# Editing a minibinder against an Acinetobacter membrane-binding protein

The target is a membrane-binding protein from Acinetobacter, or possibly one domain of it.

Target sequence: MKTIPLLLSACLMSFTMVGCTSLQTTHSPSTTMATTEPVIAYFAPDAGEEACECGLVMDQGYSLTPVENGYFRKLLGRDKDGRFLVQDFYQNSRKKQSDPFWIKAPQGLNSFDSKYVDGEVVGYFENGKVSFKSTSQDQRSVGKTETYYSNGQLGLQEEYSDDQPIVQKVWYEDGKPAAELKLSPSEDYSILDSKVWDQQGNLIQDEQHAQEILDELYQKLNQ

The site spans strands, neighbouring loops and helices near both ends of the target chain. The binder has 64 residues and three helices.

Starting binder: MLTEEQKEFLKKLDEAAVKILKEGGFPYGGKEKNALIMFAYSIRVARKNQEAYEKFMKKFEKLR

Here is the predicted structure of the unmutated complex.
Amino acid sequence: MKTIPLLLSACLMSFTMVGCTSLQTTHSPSTTMATTEPVIAYFAPDAGEEACECGLVMDQGYSLTPVENGYFRKLLGRDKDGRFLVQDFYQNSRKKQSDPFWIKAPQGLNSFDSKYVDGEVVGYFENGKVSFKSTSQDQRSVGKTETYYSNGQLGLQEEYSDDQPIVQKVWYEDGKPAAELKLSPSEDYSILDSKVWDQQGNLIQDEQHAQEILDELYQKLNQ
Amino acid sequence: MLTEEQKEFLKKLDEAAVKILKEGGFPYGGKEKNALIMFAYSIRVARKNQEAYEKFMKKFEKLR
Repeated sequence: MKTIPLLLSACLMSFTMVGCTSLQTTHSPSTTMATTEPVIAYFAPDAGEEACECGLVMDQGYSLTPVENGYFRKLLGRDKDGRFLVQDFYQNSRKKQSDPFWIKAPQGLNSFDSKYVDGEVVGYFENGKVSFKSTSQDQRSVGKTETYYSNGQLGLQEEYSDDQPIVQKVWYEDGKPAAELKLSPSEDYSILDSKVWDQQGNLIQDEQHAQEILDELYQKLNQ
Repeated sequence: MLTEEQKEFLKKLDEAAVKILKEGGFPYGGKEKNALIMFAYSIRVARKNQEAYEKFMKKFEKLR
């Protein structure tokens, strides 16, 4: 229920406007690691109940001050090509939310926008277990993207290939297969094929029942 | 079984979801992208019959 307005709000917030004022870095583009690790951004937590897709999506950039239950980002260094090495942390516990990763443009420093990410990102639940892995190249997901349940079990995997359908696999929290979907590779994530199993391994024939199972699993995975 | 008005509504909603999926820029971690994919799937199911449409609309109206 909350997923859809949150989804639309979050998508609208991230979708339409990187209209934040440019964060200018006037420093020489040298290939030095930072001698300190300054906090360069604070972020609100994901998925608020009060997220209003209409009024709040416009210019909701980063915060200049800590946000309770949010995140903060450290700048770790730069390379010769002008990429920024950053790492994200949970605000309250100060545990890492990600491994260090590269952002290729200043516009990405004050956002979670994946299109500015260059290479692999590994993210973590606050309990320290891996929550996701993804790789970006040229503003696109490449290879495998993986999402985990908080118990450490792989819950969702998407495999991207230029010439093939995107293959999405979903598992229950106990590791049993739940679904395999083939999505249009080029345009719209249209479902070309879908198989959904119950926890006993029976193929679900009723599409509405299958959709309800997937909704529940995605809700758990997106916690 | 669906009325033409209901079909047109779902078509427009699907086109909006697809447009957002194509444009990308989702937060890293994948939550928002995955939820939008599932929203698009639920639209496909809702197009199948009136019962599915009504269940979808009940959820959708609570989100507005």

All structures and binding effects here are computed predictions, not laboratory measurements. Each round edits the incumbent, the best design so far.

## Round 1: K31R

Q: Binder K31, in helix 2, hydrogen-bonds to target N222. What does arginine do here?

A: Predicted affinity is higher, and K31R is kept. Arginine bonds to target S131 and the backbones of S131, Y148 and L221, probably because its branched tip serves several acceptors at once.

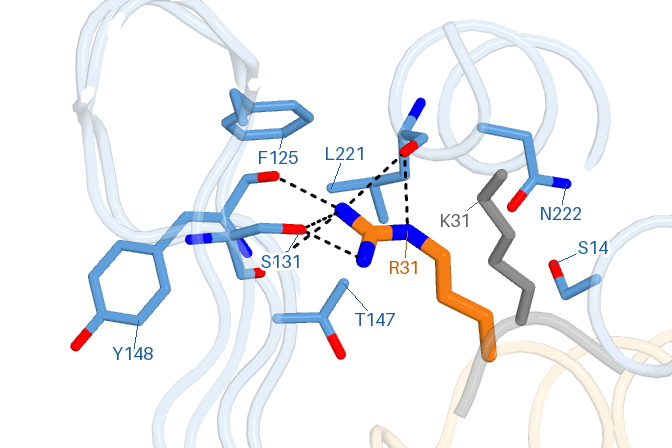
K31R, with the old side chain gray, the new orange, and target residues including S131, Y148 and L221 blue. Each close-up shows one of several predicted models, with close polar atoms joined by dashes; the text follows the consensus of the predictions, so the two can differ.

## Round 2: I37S

Q: Binder I37, in helix 2, rests against target L183. How does serine fare?

A: It scores far below the incumbent, and no reliable binding arrangement emerges. Small, polar serine probably cannot replace the hydrophobic contact.

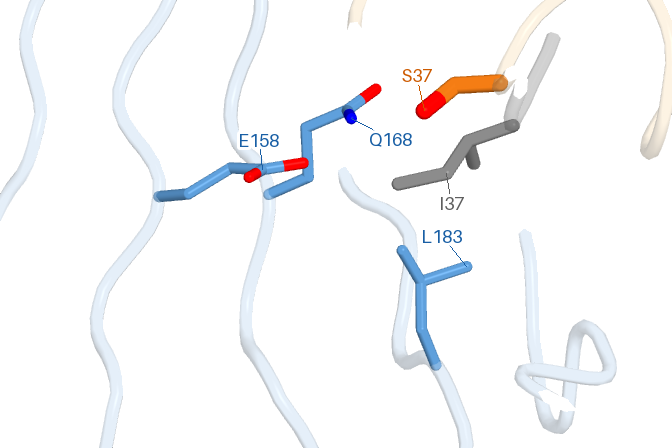
I37S beside target E158, Q168 and L183.

## Round 3: L13S+R31N

Q: Binder L13, in helix 1, has no consistent target contact, while R31 bonds to target S131, Y148 and L221. What if both change?

A: Predicted affinity is much lower, and the binder's placement becomes uncertain. Asparagine may be too short for arginine's bonds, though L13S could also contribute.

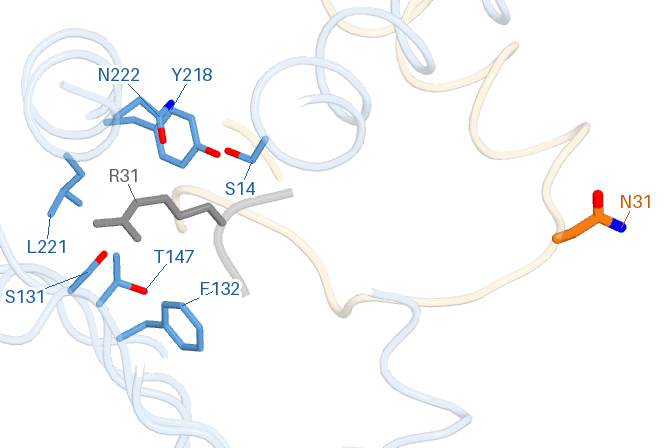
R31N overlaid on the incumbent's pose, near target S131, T147 and L221.

## Round 4: R31E

Q: What if binder R31, with those same bonds, changes alone to glutamate?

A: The edit is computed to be strongly unfavorable, leaving no dependable pose. Glutamate cannot donate hydrogen bonds to backbone carbonyls, which likely dismantles the network.

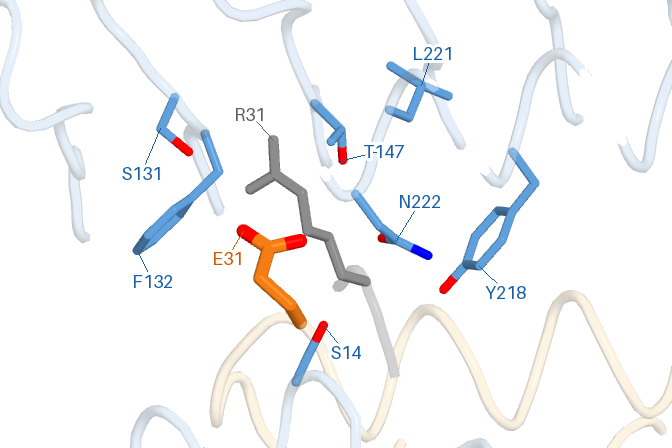
R31E overlaid on the incumbent's pose, near target S131, T147 and L221.

## Round 5: P27G+M38Q+K55I

Q: Binder loop residue P27 touches target F112, helix 2's M38 touches target L214 and Y218, and helix 3's K55 meets target Q208 and salt-bridges E212. What follows from replacing all three?

A: Predicted affinity is much higher, and all three carry forward. The binder shifts, and Q38 keeps methionine's contacts while bonding to target Q211 and D215. Binder G27 only grazes the target, and I55 retains the Q208 contact without the salt bridge. Glutamine's bonds may help, but no edit is isolated.

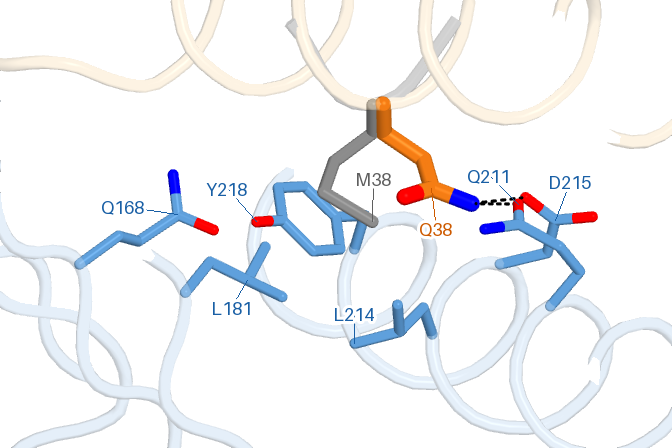
M38Q among target Q211, L214, D215 and Y218.

## Round 6: G25N+A52N

Q: Binder G25, in the loop, brushes target D113, and A52, in helix 3, brushes target Q208. What do two asparagines do?

A: They are predicted to improve binding and are kept. Each hydrogen-bonds to its target neighbour, so either or both may account for the gain.

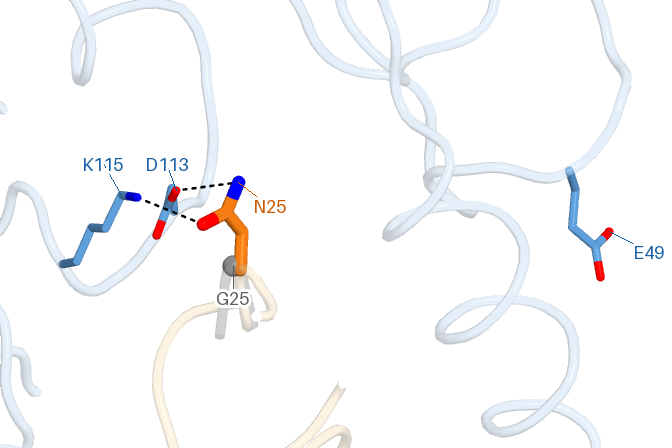
G25N near target E49, D113 and K115.

## Round 7: K33E

Q: Binder K33, in helix 2, lies against target Y189. What does reversing its charge do?

A: The variant scores far below the incumbent and cannot be placed reliably. Repulsion from nearby target E158 is a plausible cause.

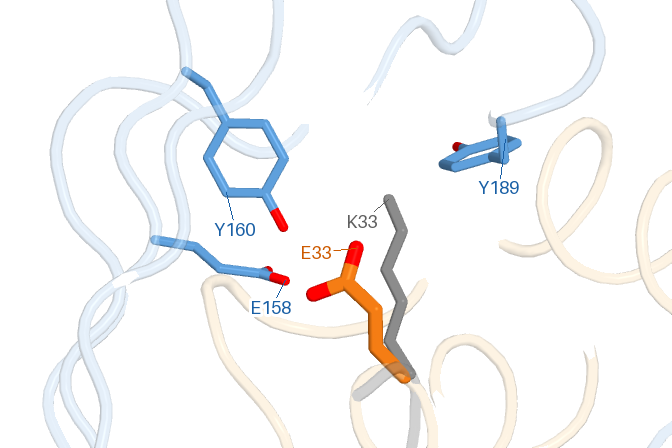
K33E overlaid on the incumbent's pose, near target E158, Y160 and Y189.

## Round 8: K22Y+Y28T+R44N

Q: Binder K22 (helix 1) salt-bridges target D188, Y28 (loop) nestles among target F101, F112 and F132, and R44 (helix 2) bonds to the target backbone at D188 and Y189. How does replacing them turn out?

A: The combination is predicted to impair binding severely, with no trustworthy pose. Losing aromatic packing and two positive charges could explain this, but their shares are unknown.

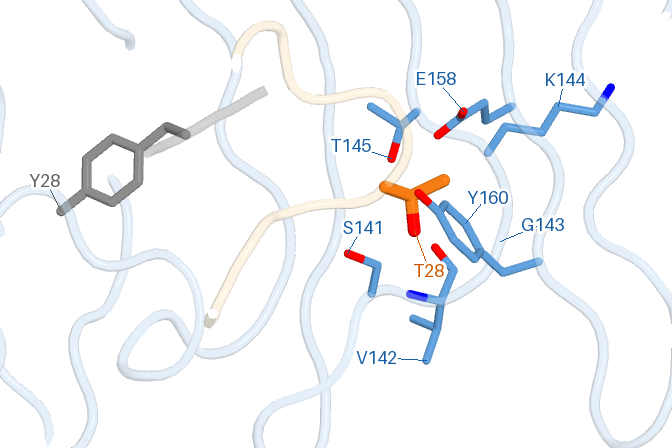
Y28T overlaid on the incumbent's pose, with target S141, T145 and Y160.

## Round 9: V45M

Q: Binder V45, in helix 2, touches target E207 and Q211. What about the longer methionine?

A: Predicted affinity is much lower. Methionine adds contact with target Q208, but binder Y41 loses target L181 and S194, suggesting that the bulk disturbs neighbouring packing.

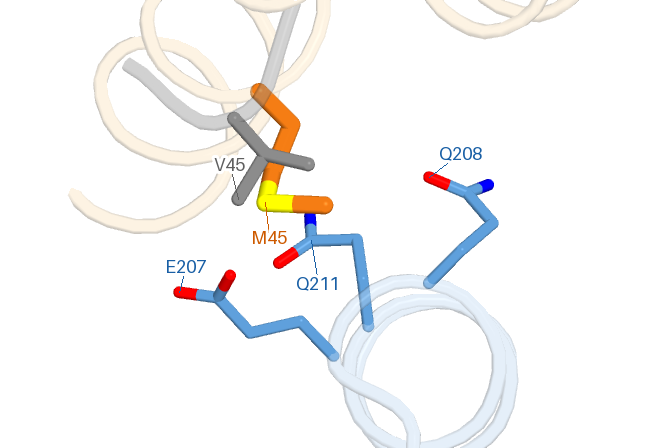
V45M beside target E207, Q208 and Q211.

## Round 10: G30H

Q: Binder loop residue G30 skims target T145 and T147. What happens with histidine?

A: G30H is computed to be favorable and joins the incumbent. The ring meets target T145 and hydrogen-bonds to E158 and Y160, apparently outweighing bonds lost by binder N25 and F26.

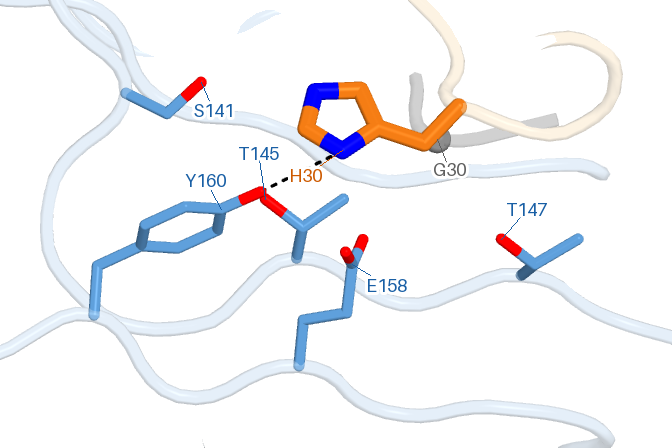
G30H with target T145, E158 and Y160.

## Round 11: N52T

Q: Binder N52 hydrogen-bonds to target Q208. How does threonine compare?

A: It scores below the incumbent. Threonine still touches Q208 but loses the bond, perhaps through shorter reach. Binder Q38 also loses its bond to target D215.

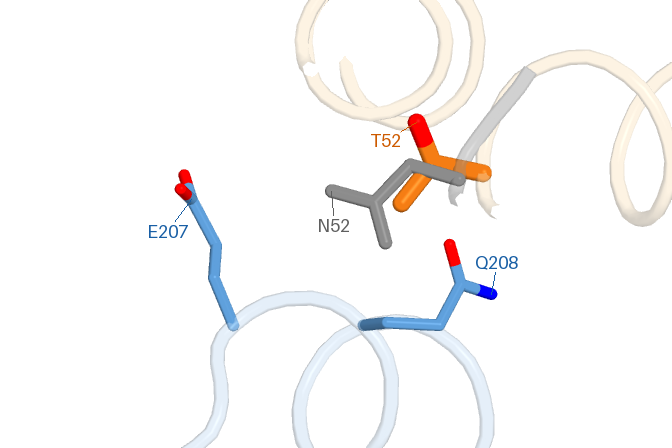
N52T beside target E207 and Q208.

## Round 12: Y41Q

Q: Binder Y41, in helix 2, contacts target L181, I191 and L214 and bonds to S194. What does glutamine change?

A: Predicted affinity is higher, so Y41Q stays. Glutamine sits against target I191 and Q211, while binder H30 gains a bond to target S141. Other contacts disappear, leaving the gain without a clear explanation.

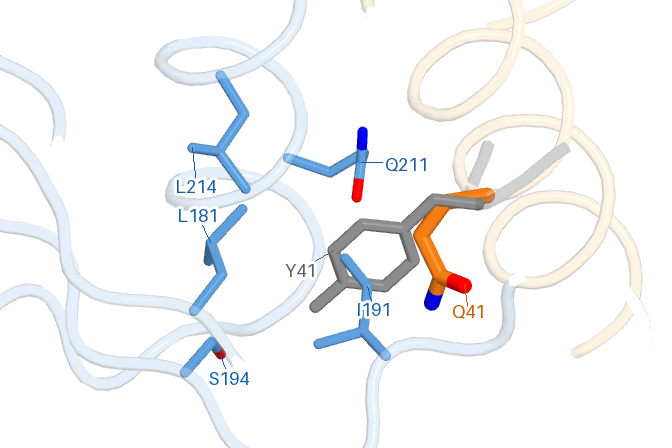
Y41Q among target L181, I191, S194 and Q211.

## Round 13: I37W

Q: Binder I37 now touches target L183 and Y189. How does tryptophan fare?

A: It is computed to be highly unfavorable, despite also reaching target L181, I191 and Y218. The pose moves and binder N34 loses its bond to target Q168, suggesting the ring is too large.

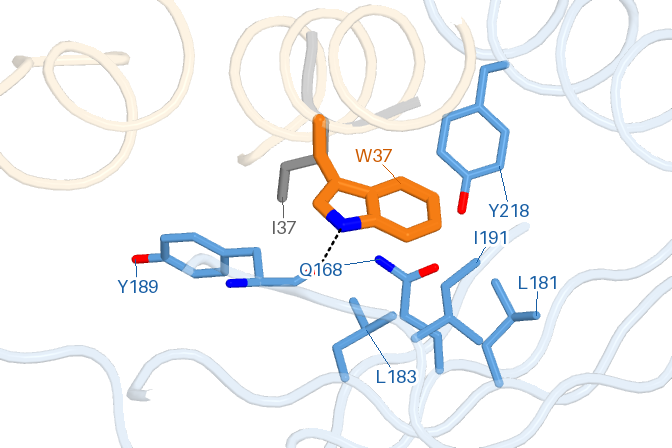
I37W among target L183, Y189, I191 and Y218.

## Round 14: G24K+G27H+Q38L

Q: Binder loop residue G24 has no steady partner, G27 grazes target F112 and S114, and Q38 bonds to target Q211. What do these edits do together?

A: They are predicted to impair binding. In a shifted pose, K24 brushes target V57, H27 meets target F112 and F132, and L38 packs without bonding to Q211. That loss may matter, though the loop edits could too.

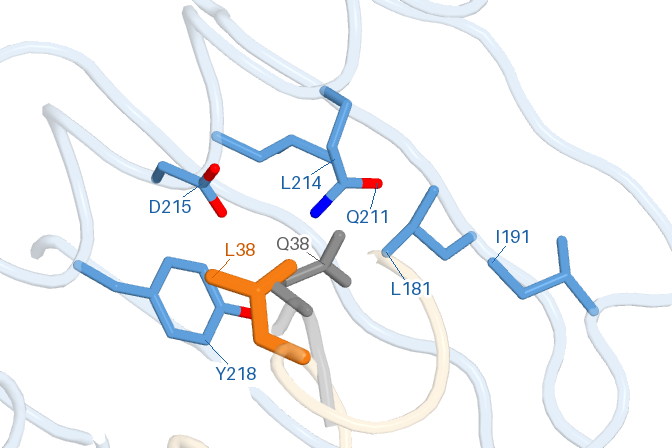
Q38L among target Q211, L214, D215 and Y218.

## Round 15: I20L+E32V+Q41M

Q: Binder I20 (helix 1) touches target L8 and C11, E32 (helix 2) skims target I4 and N222, and Q41 meets target I191 and Q211. What is the joint effect?

A: The variant scores far below the incumbent. L20 loses steady contact, V32 touches target E49, and M41 trades target Q211 for L181. Binder N34 loses its bonds to target E158 and Q168, a possible cause not traceable to one edit.

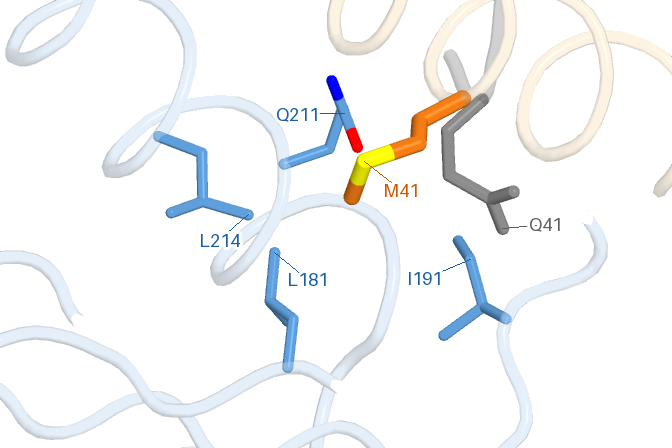
Q41M beside target L181, I191 and Q211.

## Round 16: Y28H

Q: Binder Y28 occupies the target's phenylalanine-lined pocket and bonds to target R73 and the S111 backbone. How does histidine compare?

A: Predicted affinity is lower. Histidine keeps the phenylalanine contacts and bonds to the target's F112 backbone, but loses R73, S111 and V117, among others. The smaller ring probably fills the pocket less well.

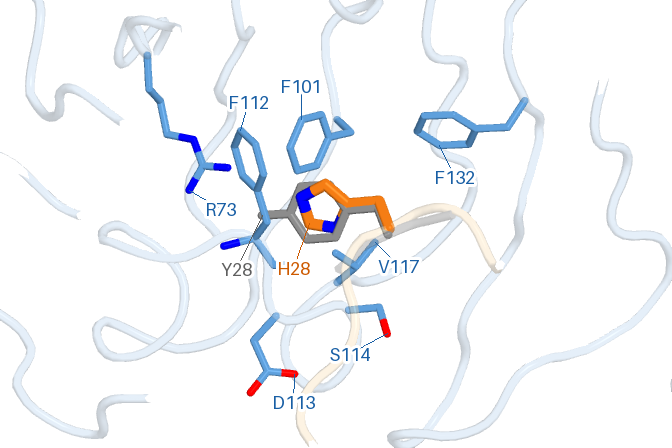
Y28H among target R73, F101, F112 and F132.

## What this target wants from a binder

The best design comes from round 12 and has much higher predicted affinity than the start. It carries G25N+P27G+G30H+K31R+M38Q+Y41Q+A52N+K55I.

Final binder: MLTEEQKEFLKKLDEAAVKILKEGNFGYGHREKNALIQFAQSIRVARKNQENYEIFMKKFEKLR

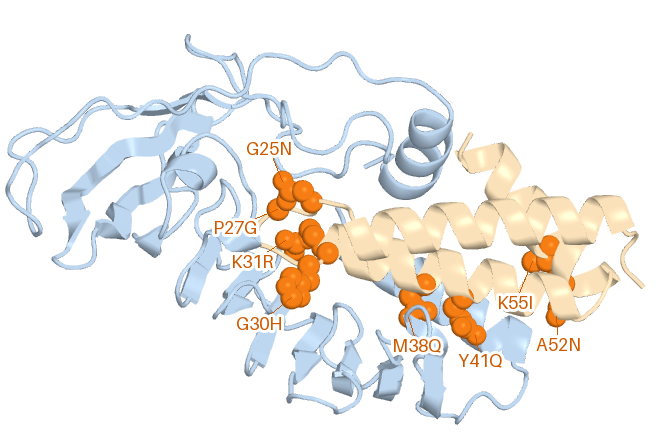
The final complex, with the target pale blue, the binder pale orange and side chains changed from the start as orange spheres.

In the binder's loop, the predictions favor tyrosine at 28 for the aromatic pocket and histidine at 30 for bonding to target E158 and Y160. Along helix 2, they favor arginine at 31 to reach the target backbone, lysine at 33, moderately sized hydrophobic residues at 37 and 45, and glutamine over tyrosine at 41. In helix 3, asparagine at 52 suits target Q208. Binder N25, G27, Q38 and I55 have support only in combinations.

The predictions disfavor glutamate at 31 or 33, a smaller ring at 28, serine at 37, and extra bulk at 37 or 45, where added contacts come with losses elsewhere.